Scientist: The target is a DUF2141 domain-containing protein: MIVRPALLALMLAAGSAAAADLTVTVSDIRVQTGQLKIAVIGSAEGWDGKAKPAAVDAAPAAGTQATFRFADLPPGAYAVQVMHDENDNGKLDTNFVGMPIEGYGFSNNPPVMRKPTWDEARFELAADGATLVVHLR

The starting minibinder is: QESPEEMRRRLRRILEAFMESEELYMALAAYVIEARERGEMSPEARMMAELMREKMREFMRSLPGQ

Co-folded model of the target and the binder:
Amino acid sequence: MIVRPALLALMLAAGSAAAADLTVTVSDIRVQTGQLKIAVIGSAEGWDGKAKPAAVDAAPAAGTQATFRFADLPPGAYAVQVMHDENDNGKLDTNFVGMPIEGYGFSNNPPVMRKPTWDEARFELAADGATLVVHLR
Amino acid sequence: QESPEEMRRRLRRILEAFMESEELYMALAAYVIEARERGEMSPEARMMAELMREKMREFMRSLPGQ
């Protein structure tokens, strides 16, 4: 498991009141090249691309798992999406039917082959924090 | 009997139903890919592959950039 030093430093630097910590472990990383890109989305509008993410981060895909920590999020409903940009230039290998090879995941790991709805992906972040695992597909 | 447009609408409805189950979708994709590798693509399999590519492009466009 790889924990970024910058992510830890960000957690230590977060001093705002009324804050919740979110830890996301991205698992099933099968290609150790490129970047993992993660977005924490705070609303249904944000899930549809109509508002900015509550938080974003990125890290090299250096192991079979990666851990992202987000401090100082207001308690509430969130959803997470992850993309594995294997070549760092936005170019993903796809198979004959256009599926990316091991390139994405969503909170709650809904067993569908489409973007989940907000309701399928959302979880509640309580004041005492949350930890979740997103399986890369 | 069935026009190409009618076949496309039927296959799209089937594909959309399969997209509700990762397991079923992966089985369908494997079948289409194997048919292509053997050079045994029926017109329906070719159209299914095209529809799958269309749906995956739409899905990939919906992911946020970082």

Every structure and every effect on binding here is a computational prediction, not a measurement.

What happens with leucine in place of the binder's Met19, arginine in place of Met26 and leucine in place of Met60?

Colleague: That mutant ranks higher and becomes the best design so far. Arg26 stays against target Met99 and gains a hydrogen bond to target Tyr104, which may help, though no change is isolated. Leu19 keeps only the backbone hydrogen bond to target Met113, while Leu60, like the methionine, touches target Leu92 and Pro100.

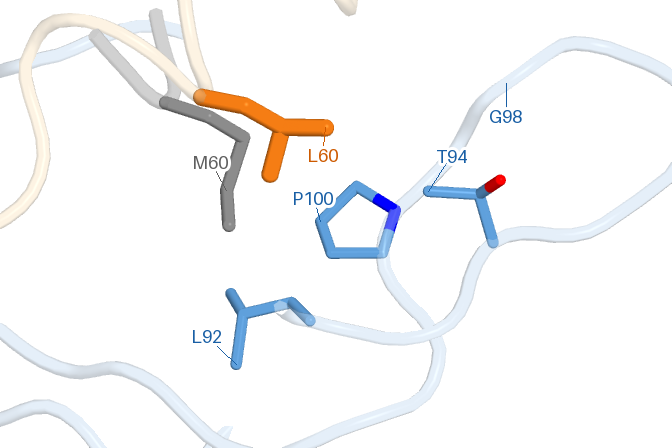
Leucine (orange) in place of Met60 (gray), with target residues including Leu92 and Pro100 in blue. Throughout, dashed lines are the polar contacts of just the one model drawn; the discussion ignores those that don't recur across predictions.

Scientist: And tyrosine in place of Met56, with threonine in place of Pro64?

Colleague: It is a far poorer predicted binder. Tyr56 adds a hydrogen bond to the target's Met113 backbone, but its rigid ring may fit against target Gly98 and Met99 less comfortably than flexible methionine. Thr64 loses proline's contact with target Gln81.

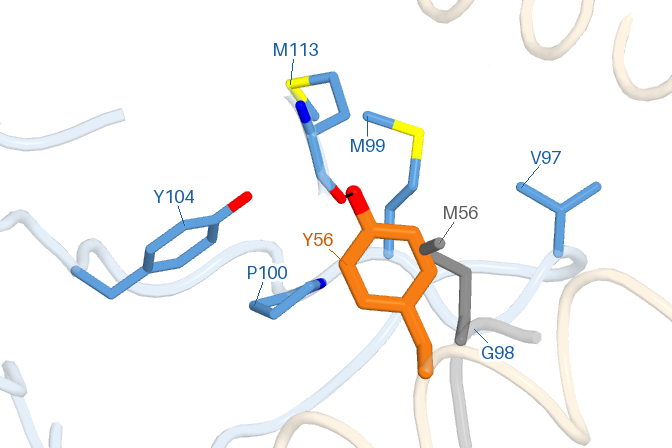
Tyrosine in place of Met56, with target Gly98, Met99 and Met113.

Scientist: What about glutamate in place of Met56 and isoleucine in place of Phe59?

Colleague: The pair is predicted to destabilize the complex greatly. The binder shifts, Glu56 leaves target Gly98, Met99 and Met113, and Ile59 loses target Phe106 and Lys115. A charge and a smaller side chain probably cover this largely nonpolar surface poorly.

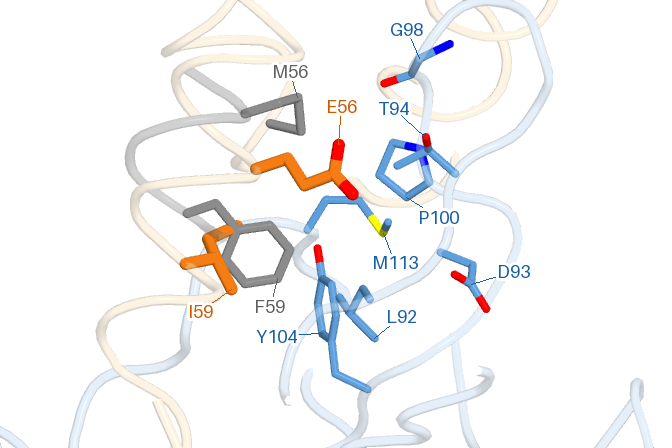
Glutamate in place of Met56 and isoleucine in place of Phe59, with target Pro100 and Tyr104.

Scientist: Tyrosine in place of Arg26, and tryptophan in place of Leu63?

Colleague: This ranks far lower. Leu63 touches only target Phe106, whereas Trp63 also reaches Met83, Leu92 and their neighbors, so broader contact is no guarantee. Tyr26 gives up the hydrogen bond to target Tyr104, and binder Met56 and Leu60 lose some packing, perhaps through crowding.

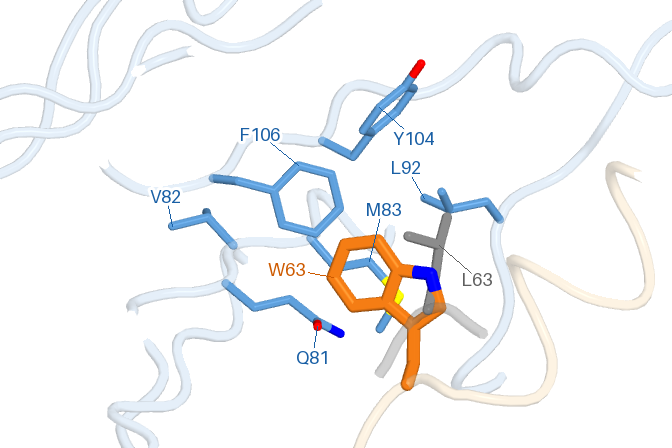
Tryptophan in place of Leu63, with target Met83, Leu92 and Phe106.

Scientist: Suppose methionine returns in place of both Leu19 and Arg26?

Colleague: The mutant underperforms in silico. Both methionines regain packing against target Met113, which apparently does not repay the lost hydrogen bond to target Tyr104.

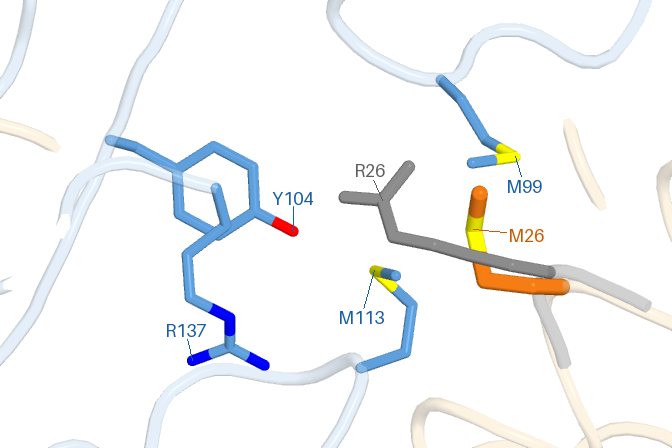
Methionine in place of Arg26, with target Met99, Tyr104 and Met113.

Scientist: And methionine in place of Leu19, with arginine in place of Leu60?

Colleague: It ranks about level, so neither change is kept. Met19 preserves the backbone bond to target Met113. Arg60 trades target Leu92 for Thr94 and a hydrogen bond to the Gly98 backbone, while still lying against Pro100, plausibly an even exchange.

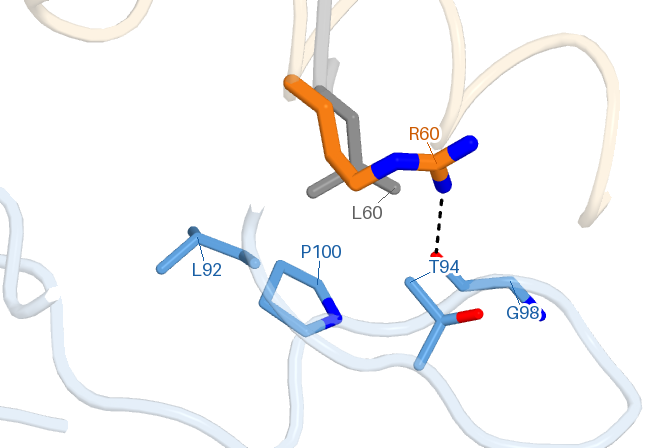
Arginine in place of Leu60, with target Thr94, Gly98 and Pro100.

Scientist: How about phenylalanine in place of Glu22 and tyrosine in place of Phe59?

Colleague: By the model, that is less likely to bind. Phe22 keeps the backbone bond to target Pro111 but cannot form glutamate's salt bridge with target Arg137. Tyr59 exchanges target Phe106 for Met113. Either loss could matter.

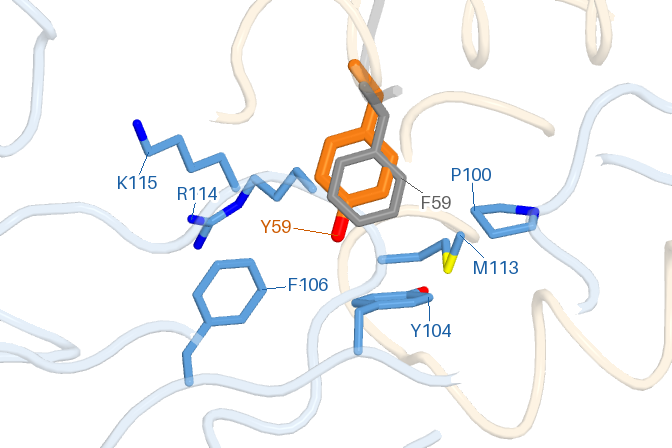
Tyrosine in place of Phe59, with target Tyr104, Phe106 and Met113.

Scientist: Methionine in place of Leu19, arginine in place of Ala29 and glutamate in place of Ile33?

Colleague: That underperforms badly in silico. Met19 adds packing, but the binder shifts, Arg29 leaves target Met99, and Glu33 loses target Val97 and only grazes Phe96. This hydrophobic target loop probably accommodates charges poorly.

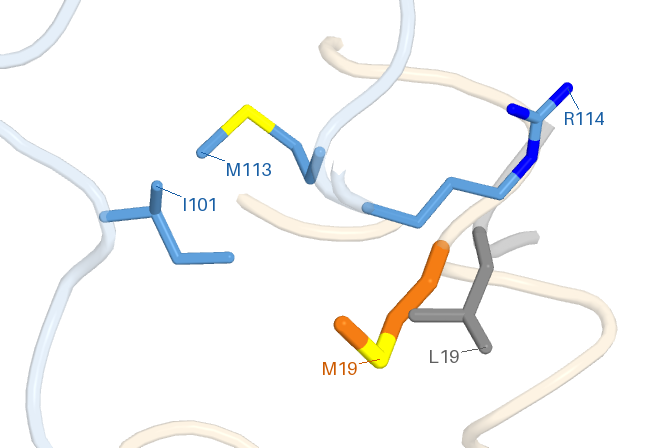
Methionine in place of Leu19, with target Met113 and Arg114.

Scientist: What of proline in place of Leu19, lysine in place of Leu60 and isoleucine in place of Leu63?

Colleague: The result is a much poorer predicted binder. Proline, which lacks an amide hydrogen and strains helices, loses the backbone bond to target Met113. Lys60 moves from target Leu92 and Pro100 to Thr94, and Ile63 from target Phe106 to Met83, Leu92 and Tyr104.

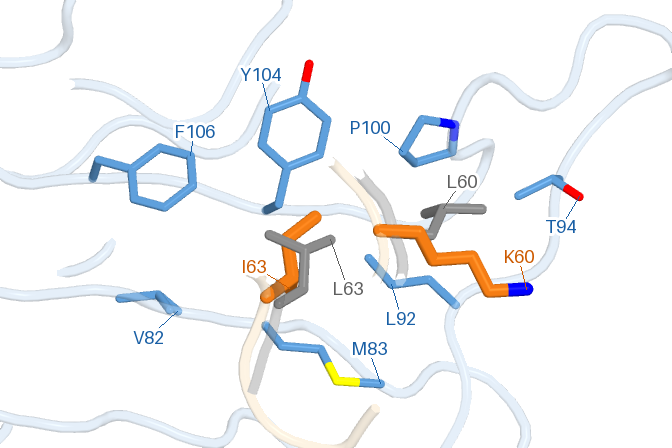
Lysine in place of Leu60 and isoleucine in place of Leu63, with target Met83, Leu92 and Thr94.

Scientist: Arginine in place of Leu19, serine in place of Glu22 and valine in place of Met41?

Colleague: Together they rank much lower. Arg19 adds a hydrogen bond to target Met113, but Ser22 reduces the salt bridge with target Arg137 to a hydrogen bond. Binder Arg26 now sits near that arginine, possibly repelling it, and the shorter Val41 loses target Phe96.

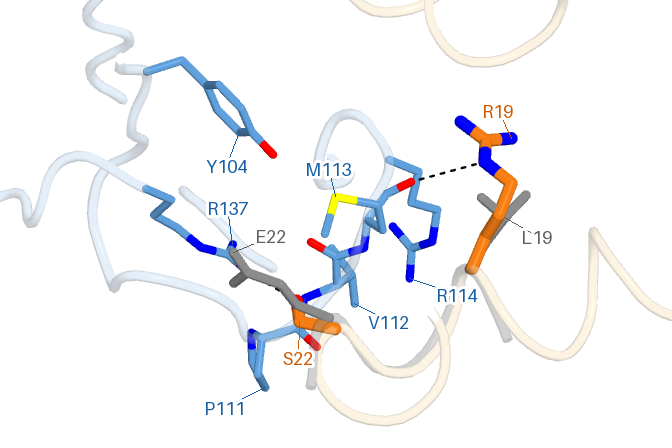
Arginine in place of Leu19 and serine in place of Glu22, with target Met113 and Arg137.

Scientist: And leucine in place of Arg53, methionine in place of Leu63 and glutamate in place of Gln66?

Colleague: These are predicted to destabilize the complex severely. Leucine cannot supply arginine's side-chain hydrogen bond to the target's Phe96 backbone, a plausible cost. Met63 adds target Met83 and Leu92, while Glu66 loses a faint contact with target Gly90.

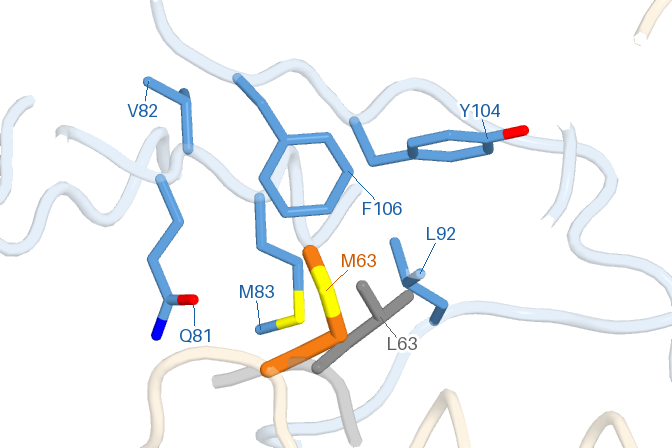
Methionine in place of Leu63, with target Met83, Leu92 and Phe106.

Scientist: What about aspartate in place of Ser21 and histidine in place of Arg36?

Colleague: This mutant outperforms the best design so far in silico, and both changes carry forward. Asp21 still just brushes target Pro111, and His36 rests on target Phe96 as arginine does, so the contacts do not explain the gain.

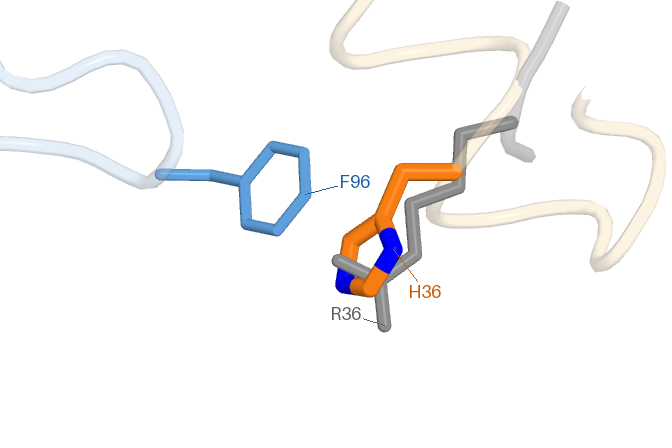
Histidine in place of Arg36, with target Phe96.

Scientist: Aspartate in place of Glu20, with tryptophan in place of both Ala49 and Phe59?

Colleague: By the model, binding is far less likely. The binder sits differently: Asp20 loses the salt bridge to target Arg114, Trp49 leaves target Phe96 for Met113 and Arg137, and Trp59 retains only target Arg114. The large rings may not fit the earlier arrangement.

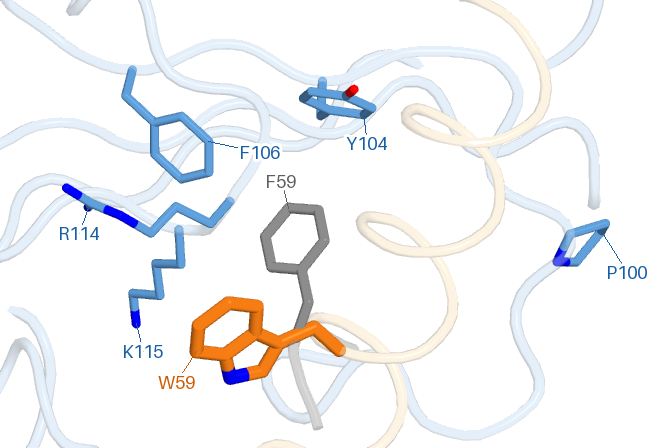
Tryptophan in place of Phe59, with target Tyr104, Phe106 and Arg114.

Scientist: Methionine in place of Arg26, leucine in place of Met56 and arginine in place of Ser62?

Colleague: It ranks far lower. The binder cannot be placed reliably, so its new contacts are unknown. The replaced residues provide hydrogen bonds to target Tyr104 and Lys115 and packing around target Met99, any of which may suffer.

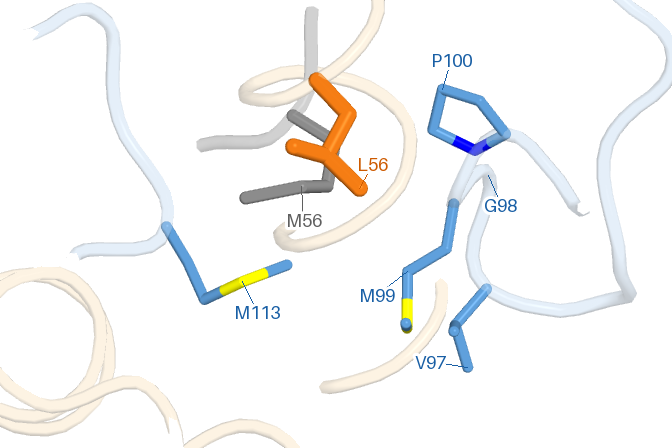
Leucine in place of Met56, with target Gly98, Met99 and Met113.

Scientist: How does phenylalanine in place of Met52 fare, with asparagine in place of Pro64?

Colleague: It underperforms heavily in silico. Phe52 keeps methionine's contact with target Val97, but Asn64 loses target Gln81, and binder Gln66 lets go of target Gly90, Lys91 and Leu92. A loosened binder tail may be responsible.

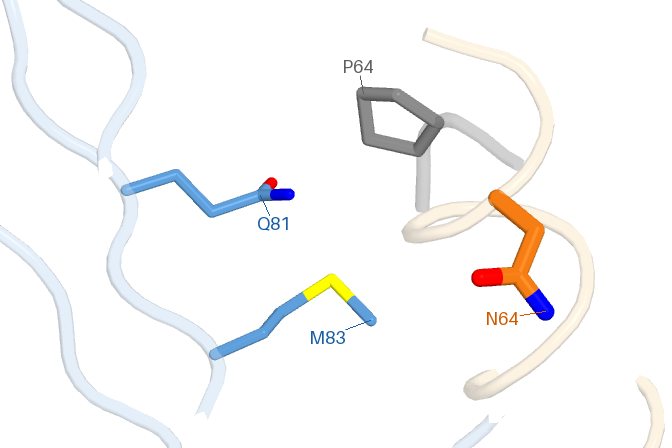
Asparagine in place of Pro64, with target Gln81 and Met83.

Scientist: And histidine in place of Ala45, alanine in place of Leu63 and phenylalanine in place of Pro64?

Colleague: That is a better predicted binder, and all three changes stay. Where proline touches target Gln81, Phe64 nestles among target Met83, Leu92, Tyr104 and Phe106. Ala63 keeps target Phe106 and bonds to Gln81 through its own backbone; its small size may make room for the ring. Position 45 makes no lasting contact either way.

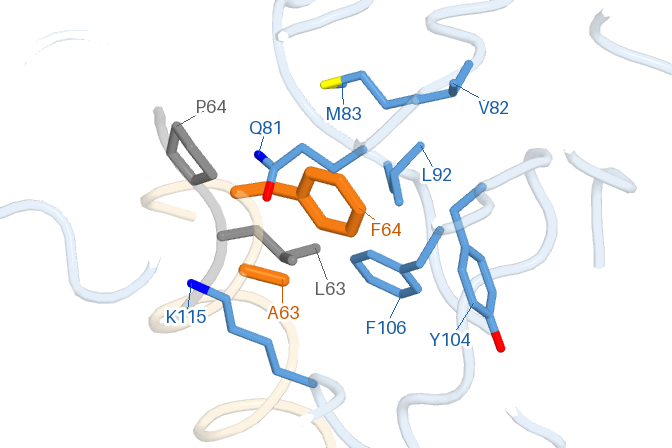
Alanine in place of Leu63 and phenylalanine in place of Pro64, with target Gln81, Met83, Leu92 and Phe106.

Scientist: Which design is best overall?

Colleague: That last mutant, which ranks far above the start and has a confidently predicted interface: QESPEEMRRRLRRILEAFLEDEELYRALAAYVIEAHERGEMSPEHRMMAELMREKMREFLRSAFGQ

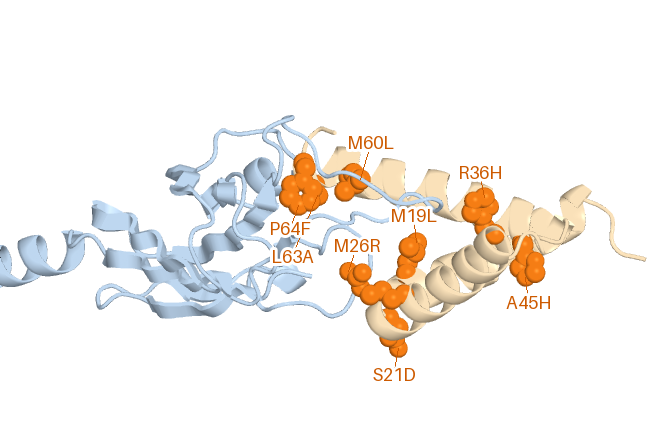
The final complex, with the target pale blue, the binder pale orange and side chains that differ from the start as orange spheres.

Scientist: So what does this target want from a binder?

Colleague: The changes come in groups, so each preference is an inference. The predictions favor nonpolar cover for the target's Phe96 to Met99 loop, from binder Ala29, Ile33, Met41, Ala49 and a flexible Met56. They also favor phenylalanines at binder positions 59 and 64 against target Tyr104 and Phe106, with a small residue at 63 beside Phe64.

Around that core, they favor binder Glu20 and Glu22 pairing with target Arg114 and Arg137, binder Arg26 and Arg53 donating hydrogen bonds, and a backbone bond from binder position 19 to target Met113. Binder position 60 appears to accept leucine or arginine. They disfavor mutants with charges at 29, 33 or 56, proline at 19, or tryptophan at 49, 59 or 63.